# Greasy patches among charges: designing a binder for an integron cassette protein

The target is a putative integron gene cassette protein from an uncultured bacterium, and the site on it poses a mixed chemical problem. Exposed aromatic rings call for greasy partners, yet acidic and basic side chains lie all around them. A binder has to cover the rings while setting the right charge, or no charge, against each charged neighbor.

Everything said here about structure and binding comes from computer prediction; nothing has been measured in a laboratory.

Target sequence: MISNVRRLTQAMASDSQIASVQRLQALFLKLHAIVSSEGGKNLVRNVSHILAILGEAEEDPALSAERVAEARGFYRSMSVVKGEFAEFHIWREDFNERLELNQPLEAIRESIWKEFESHV

Starting binder sequence: MKTLSEVLTEMAAEASPKDNAEKDVQLSLILKRLGLSDSDLDVDPEIKEKKFPDLPYSVRSVSAVDKKTGQRFELRLILDNGKKPLAVRLIRL

Structure prediction before any mutation:
């Protein structure tokens, strides 16, 4: 009885977290498309790994917070540590074209950061 | 006290006038997207550089803090091996 009340309360309290997981999945799918087109196999592999973690978070609400924290930690490590993902950009010789192509990428990065920040 | 723009110019000391103008536009757009002005940031002027043996670029960076929120940032200038600026990034830490 106490366990069932806790699960019901957690499920009701986590409706906004379920929506947040789905928003994160949508953002990482967009990021996956960009790194598939413009990045390399290591970037695709890393973004696919995050999508797998978020899939587990969606399928099991009891583990959702733990899986989101795992995804957050992996993403932040990729984003902060100098290397292939943190320095990833879409290179074009034409400056205006380069700006236009990178604006969606940078918007996605910002949206992911904000979404992870909103999880308390 | 140096601004983020002044430190970026020092990081790009080898850049052509065209590359300097482009990096300034990039920083301006980044700050606008984040809702920040250069005056919002306290900048540590110590420029750090990292090279990658297997990649065709290097990174120069400085640390900064948003005075109003405490949010930490790192400004990064990505340079090719000929020291041409490729990209400017402002990383949330």
């Amino acid at each position: 009885m106490i366990s069932n009340v806790r699960r019901l309360t957690q499920a009701m309290a986590s409706d906004s977290q379920i929506a947040s997981v789905q928003r994160l999945q949508a953002l990482f799918l967009k990021l996956h498309a960009i790194v598939s087109s413009e990045g390399g196999k290591n970037l695709v592999r890393n973004v696919s790994h995050i999508l797998a973690i978020l899939g587990e978070a969606e399928e099991d609400p009891a583990l959702s917070a733990e899986r989101v924290a795992e995804a957050r930690g992996f993403y932040r490590s990729m984003s902060v540590v100098k290397g292939e993902f943190a320095e990833f950009h879409i290179w074009r010789e034409d400056f205006n074209e380069r700006l236009e192509l990178n604006q969606p990428l940078e918007a996605i990065r910002e949206s992911i950061w904000k979404e992870f920040e909103s999880h308390v | 006290m140096k601004t983020l723009s002044e430190v970026l110019t020092e990081m790009a000391a080898e850049a052509s006038p065209k590359d300097n103008a482009e990096k300034d536009v990039q920083l301006s757009l980044i700050l606008k997207r984040l809702g920040l002005s250069d005056s919002d940031l306290d900048v540590d002027p110590e420029i750090k550089e990292k090279k990658f043996p297997d990649l065709p670029y290097s990174v120069r960076s400085v640390s900064a803090v948003d005075k109003k929120t405490g949010q930490r940032f790192e400004l990064r200038l990505i340079l090719d091996n000929g020291k041409k600026p490729l990209a400017v990034r402002l990383i949330r830490l």

The binder is a 93-residue miniprotein. Its helix 2 uses E22, V25 and Q26 to cover the target's F95, with E22 also pairing with the target's R98, while L29 sits on L99 and R33 near E106. Its strands and loops cover the rest: K50, F52, Y57, V59, S61, R76 and I78 cluster around the target's K82, G83 and E87, K84 and L86 meet W91, and R89 and R92 reach E106, E110 and W113.

Each round tests one edit, or several together, against the baseline, meaning the best design so far. Edits are carried forward only when the prediction improves.

## Round 1: K50Q

K50, on strand 2 of the binder, lies against the target's K82. What happens if its positive charge is replaced by a neutral, polar side chain?

Result: the predicted effect is positive, and K50Q joins the baseline. Q50 still packs against K82, so the contact survives while its character changes. A likely reason is that two positive side chains no longer face each other.

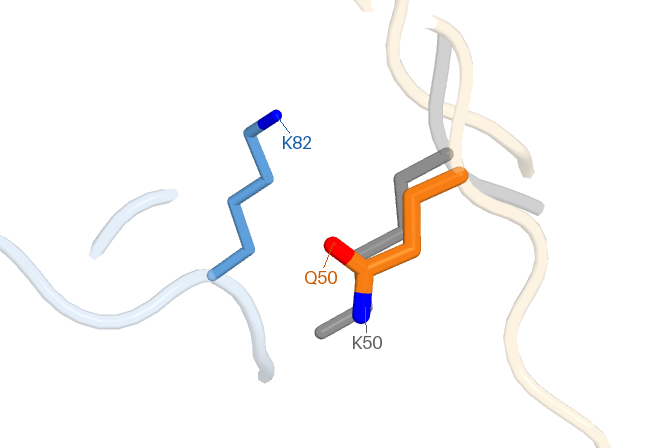
Close-up of K50Q beside the target's K82, with the old side chain in gray, the new one in orange and the target in blue. Each close-up shows one of several predicted models, with close polar atoms joined by dashes; some don't hold up in repeat predictions, and the text doesn't count them.

## Round 2: R92P

R92 is on strand 5, where it forms a salt bridge with the target's E110 and packs against W113. Can proline stand in for it?

Result: a large predicted loss, so R92 stays. The model no longer places the binder reliably, which leaves no new contacts to read. Proline has no charge to offer E110 and is a poor fit within a strand, and either could contribute.

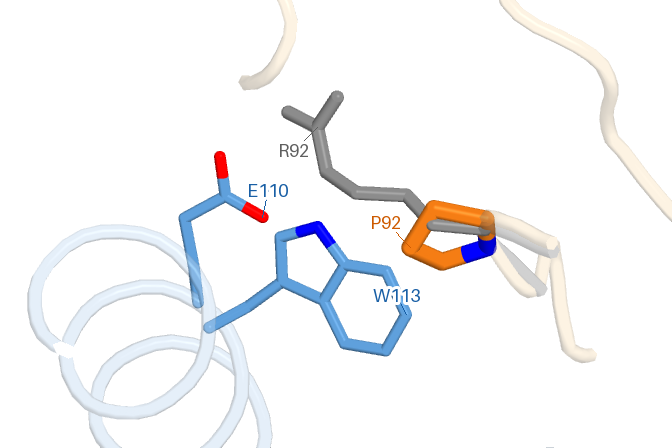
Close-up of R92P, laid onto the earlier design's pose, with the target's E110 and W113.

## Round 3: L29Y, F52I and Y57F

Three edits arrive together. L29 on helix 2 packs on the target's L99, F52 in a loop covers K82 and G83, and Y57 in another loop hydrogen-bonds to the backbone of G83 while resting on E87. Does the site accept a new set of greasy and aromatic shapes?

Result: the predicted effect is strongly negative, and all three edits are dropped. No dependable placement emerges. Y57F necessarily removes the hydroxyl that bonded to G83, but the trio was tested as a unit, so the loss can't be assigned to any one member.

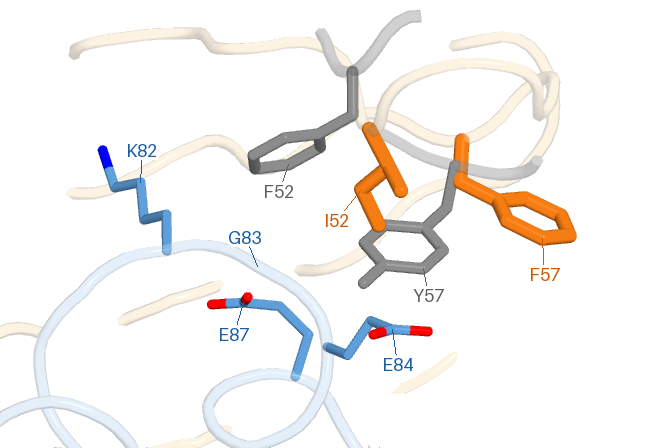
Close-up of Y57F and F52I, laid onto the earlier design's pose, with the target's K82, G83, E84 and E87.

## Round 4: E22D, L29V and R92Q

Here each side chain is trimmed or neutralized. E22 packs on F95 and pairs with R98, L29 meets L99, and R92 bridges to E110 and covers W113. Are smaller or uncharged versions enough?

Result: another large predicted loss; the baseline keeps E22, L29 and R92. The pose is again unreliable. Shorter reach at two positions and a missing charge at the third may all matter, and this round can't separate them.

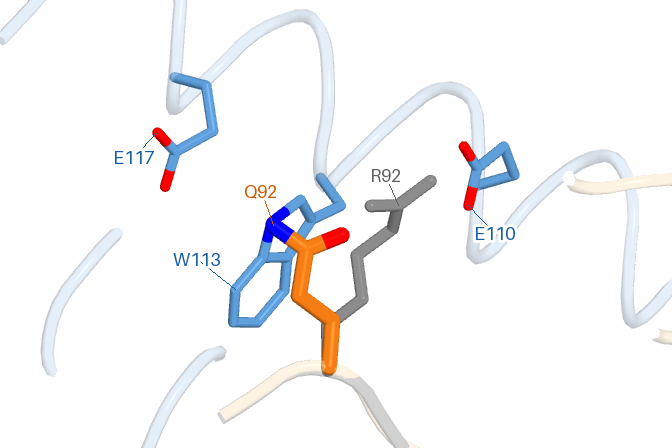
Close-up of R92Q, laid onto the earlier design's pose, with the target's E110, W113 and E117.

## Round 5: I78F

I78, on strand 4, packs against the target's E87. Would a larger, aromatic side chain cover more?

Result: the predicted effect is heavily negative, and I78 remains. The binder loses its trustworthy placement after this single edit. Phenylalanine is bulkier than isoleucine, so a shortage of room is a reasonable inference, though no contacts are available to confirm it.

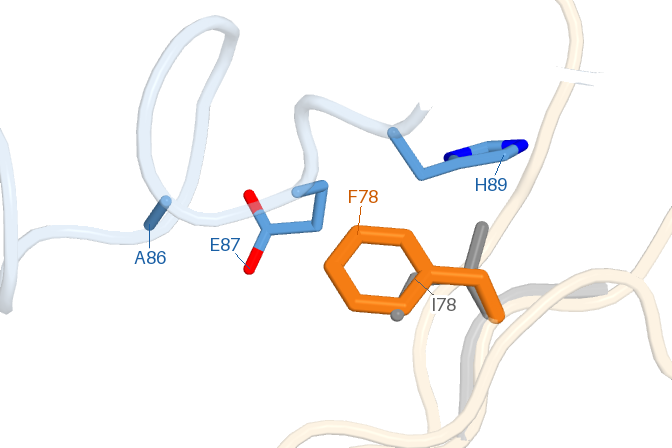
Close-up of I78F, laid onto the earlier design's pose, with the target's A86, E87 and H89.

## Round 6: F52K, L55G and E74S

F52 covers K82 and G83, its loop neighbor L55 packs on G83, and E74 on strand 4 sits at the edge of contact with K82. Can a charge at 52 make up for less bulk at 55 and less charge at 74?

Result: a predicted loss, and a big one, so none of the edits is kept. K52 does gain a salt bridge with the target's E87, and Y57 gains a hydrogen bond to the same residue. But G55 and S74 make no lasting contact, while V59 and S61 let go of K82 and L86 lets go of H89. The new charge pair apparently doesn't repay the lost packing.

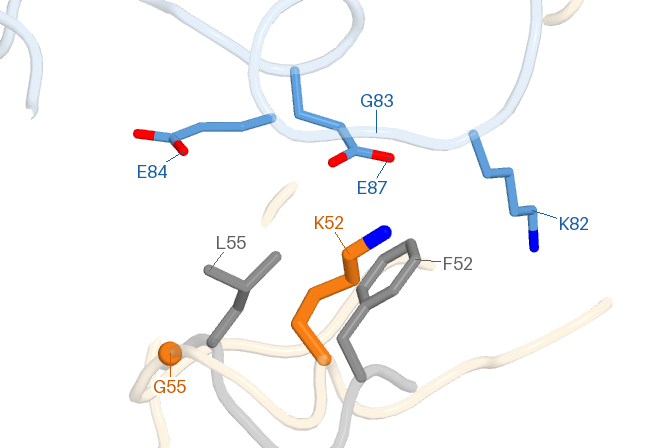
Close-up of F52K and L55G with the target's K82, G83, E84 and E87.

## Round 7: L34A, L55V and L86Y

L34, at the end of helix 2, only grazes the target's E110. L55 packs on G83, and L86 on strand 5 lies against H89 and W91. How does the interface take two smaller side chains and one aromatic?

Result: the predicted effect is negative, though less severe than in the previous round, and the baseline is unchanged. Y86 keeps both of its partners, and R33 picks up A107. A34 and V55 lose their contacts, and K84 comes away from W91. Reduced greasy bulk may be the cause, but the edits were not tested separately.

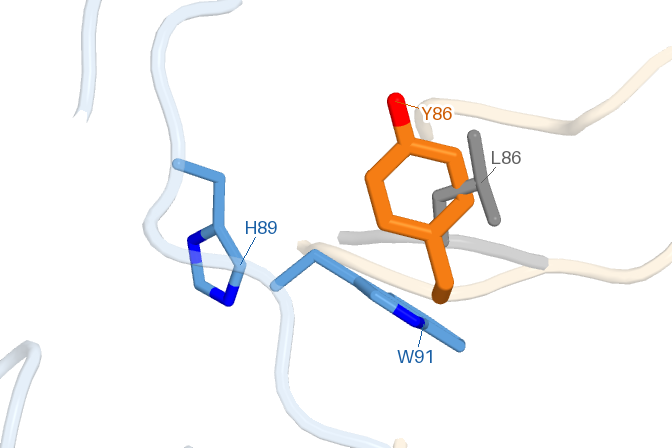
Close-up of L86Y with the target's H89 and W91.

## Round 8: R33Y

R33, on helix 2, packs against the target's E106 and forms a salt bridge with it. Can an aromatic ring replace that charge?

Result: the prediction is essentially level, so R33 stays in the baseline. Y33 gives up E106 and packs on A107 and E110 instead, while V59 loses K82 and L86 loses H89. New packing may roughly offset the missing salt bridge.

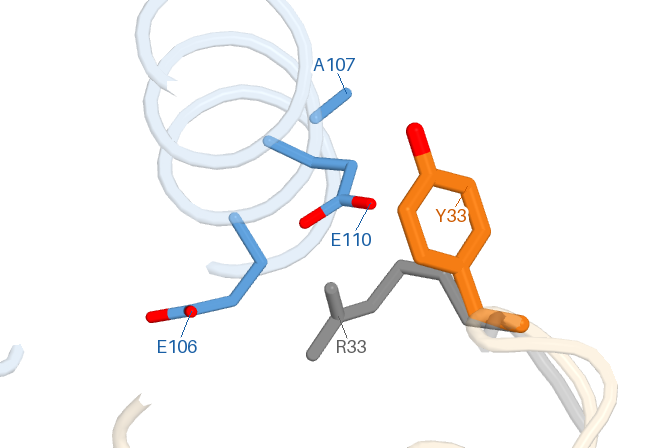
Close-up of R33Y with the target's E106, A107 and E110.

## Round 9: I78A

Position 78 returns, this time with a much smaller side chain against E87. How much does the bulk of I78 matter?

Result: a steep predicted loss, and isoleucine stays. A78 has no stable contact with the target, which fits a side chain too short to cover E87. Alongside I78F, this suggests that the position is sensitive to size in both directions.

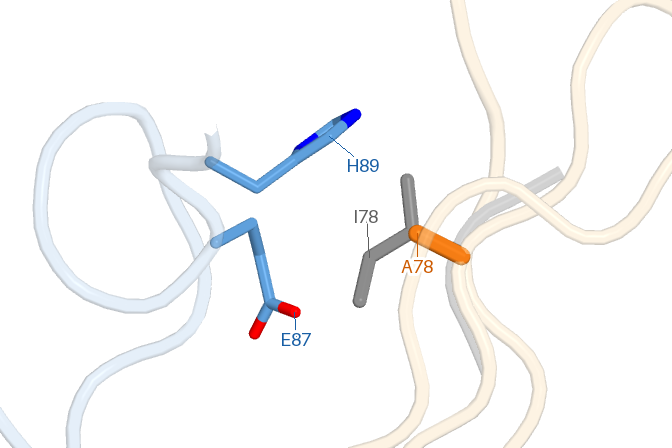
Close-up of I78A with the target's E87 and H89.

## Round 10: V25E, L29M and L86F

V25 packs on F95, L29 on L99, and L86 on H89 and W91. What if the first becomes acidic and the other two take new greasy shapes?

Result: the predicted effect is strongly negative, and all three edits are set aside. Curiously, each new side chain keeps its old partners; the only listed loss is K84's contact with W91. The contacts alone therefore don't account for the size of the drop. A charge placed against the greasy ring of F95 is one plausible contributor.

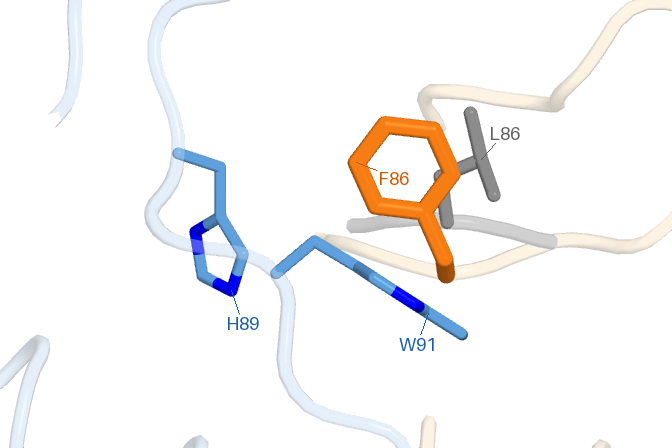
Close-up of L86F with the target's H89 and W91.

## Round 11: E22D, E74A and R92K

E22 and R92 keep their charge but change shape, while E74, at the margin near K82, loses its charge. Is the sign of the charge enough?

Result: a large predicted loss, with nothing carried forward. The placement can't be trusted, so the fate of the salt bridges to R98 and E110 is unknown. Keeping the charge at 22 and 92 does not rescue this combination, but E74A clouds the reading.

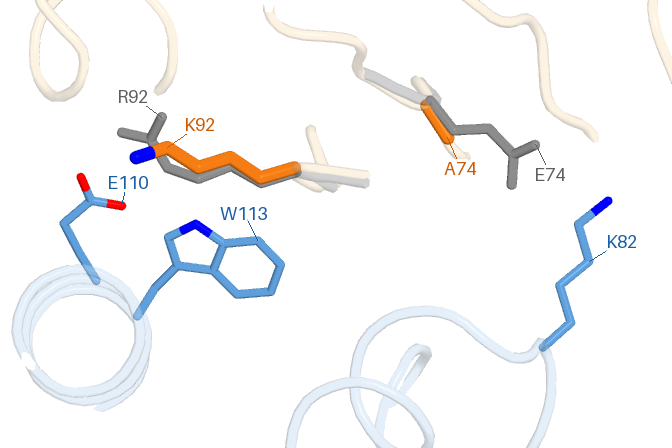
Close-up of R92K and E74A, laid onto the earlier design's pose, with the target's K82, E110 and W113.

## Round 12: R33K

Lysine keeps the positive charge of R33. Does it also keep the hold on E106?

Result: a predicted loss, so arginine remains. K33 drops both the packing and the salt bridge with E106 and just grazes Q103, while L93 loses V80. Since tyrosine held level here without any charge, lost contact seems a better explanation than charge alone.

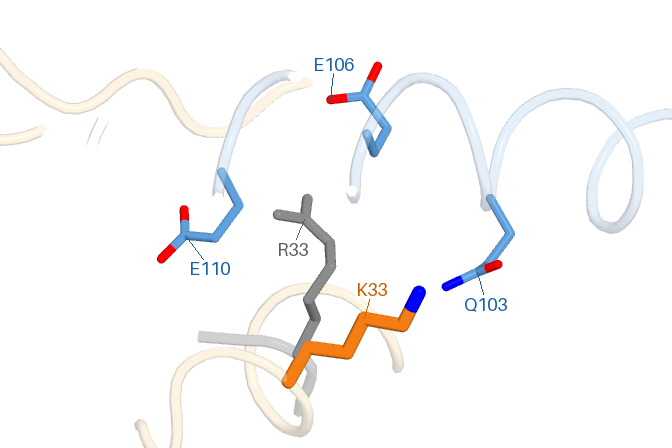
Close-up of R33K with the target's Q103, E106 and E110.

## Round 13: Q50L, R76F and I78V

Q50 rests on K82. R76, on strand 4, hydrogen-bonds to the backbone of V80, packs on K82 and pairs with E87, which I78 also covers. Can this patch become entirely greasy?

Result: the predicted effect is sharply negative, and the baseline holds. No reliable pose remains. R76F removes the positive charge facing E87, a likely cost, although the other two edits may share the blame.

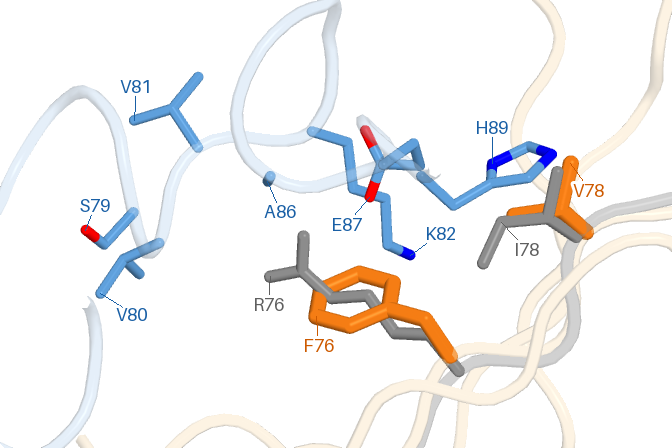
Close-up of R76F and I78V, laid onto the earlier design's pose, with the target's S79, V80, V81, K82, A86, E87 and H89.

## Round 14: Y57F, S61Y and K84R

Y57 bonds to the backbone of G83 and packs on E87, S61 on strand 3 hydrogen-bonds to K82, and K84 in a loop packs on W91. What follows from trading two polar contacts for aromatic surface and lysine for arginine?

Result: a predicted gain, and all three edits enter the baseline. F57 keeps E87 without the G83 bond, and Y61 now packs on K82. R84 stays on W91 and adds a salt bridge with E93, despite sitting near the like-charged R98. E74 also gains a salt bridge with K82, while V59 loses K82 and L93 loses V80. The added charge pairs may help, but the three edits share the credit.

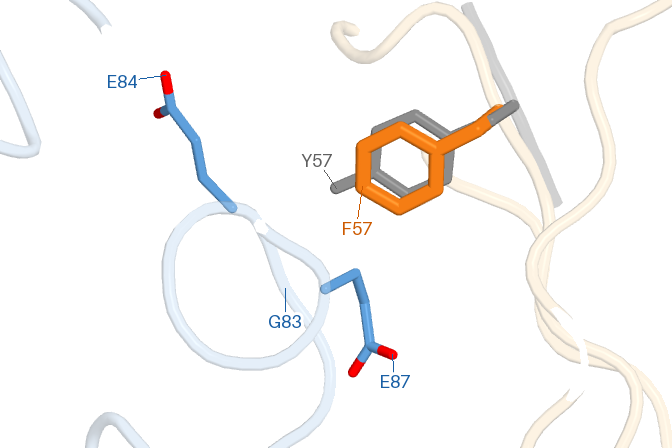
Close-up of Y57F with the target's G83, E84 and E87.

## Round 15: E22W

E22 touches both F95 and R98. Would a large aromatic in its place do better against F95?

Result: a large predicted loss, so E22 stays. W22 still packs on F95, but the salt bridge with R98 is gone and Q26 loses its own contact with F95. The likely lesson is that extra aromatic surface doesn't replace the negative charge.

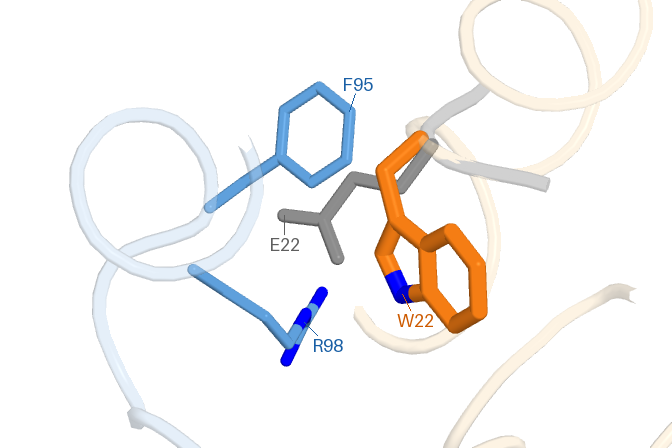
Close-up of E22W with the target's F95 and R98.

## Round 16: A87V

A87, on strand 5, packs against the target's H89. Is there room for a slightly larger side chain?

Result: the predicted effect is negative, and alanine is retained. V87 keeps H89, but neighboring L86 loses it. The added bulk may crowd this spot.

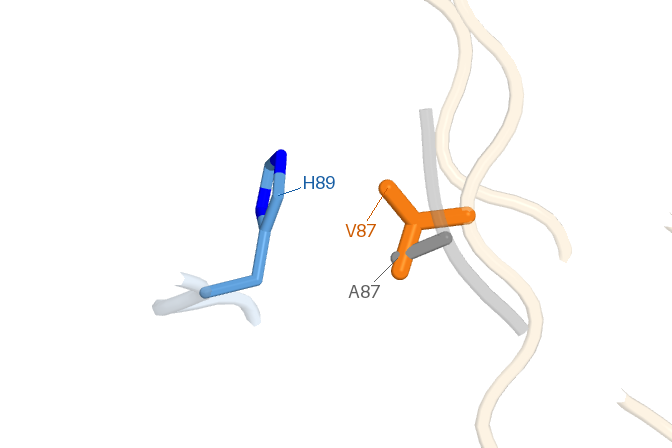
Close-up of A87V with the target's H89.

## The best design

The overall best is the design from round 14, carrying K50Q, Y57F, S61Y and K84R. It is predicted to be far better than the starting binder, with a confidently modelled interface.

Final binder sequence: MKTLSEVLTEMAAEASPKDNAEKDVQLSLILKRLGLSDSDLDVDPEIKEQKFPDLPFSVRYVSAVDKKTGQRFELRLILDNGKRPLAVRLIRL

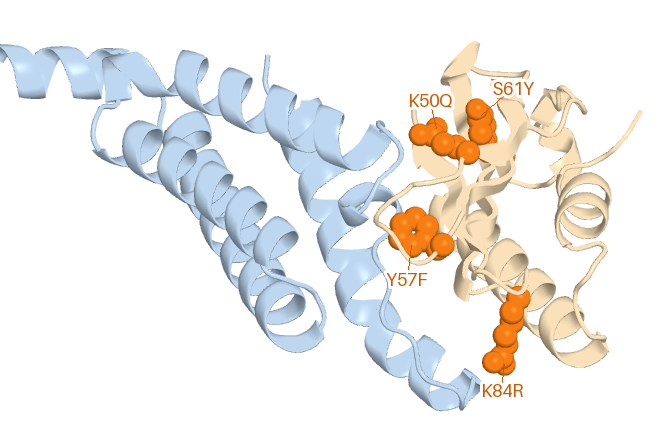
The whole final complex, with the target in pale blue, the binder in pale orange and the side chains that differ from the start as orange spheres.

## What this target wants from a binder

Around F95 and R98, the predictions favor a glutamate at position 22: tryptophan alone costs a lot, and aspartate appears only in failed combinations. V25 and L29 supply greasy cover for F95 and L99, and every combination that alters them does badly, though neither was tested alone.

At E87, position 78 has the clearest size requirement. Isoleucine is favored, while both alanine and phenylalanine fare far worse. R76 adds a positive charge there, and its only replacement came in a failed group.

Near K82, the predictions favor a neutral glutamine over lysine at 50. An aromatic at 61 and phenylalanine at 57 belong to a successful trio, but Y57F also appears in a failed one, so its own value is unsettled. F52 and L55 are best left as greasy cover, with the caution that they were changed only in groups.

Along strand 5, A87 should stay small and L86 greasy. R92 looks important: proline there is very costly, and glutamine and lysine both sit in failed sets. At 33, arginine and tyrosine are predicted to be about equal, and lysine worse. Arginine at 84 can cover W91 and pair with E93, though its separate contribution is unknown.

Above all, the predictions warn against trading an established contact for a new one on the strength of a single attractive feature. An extra ring or charge pair didn't make up for what was lost at E22 or in the F52K group.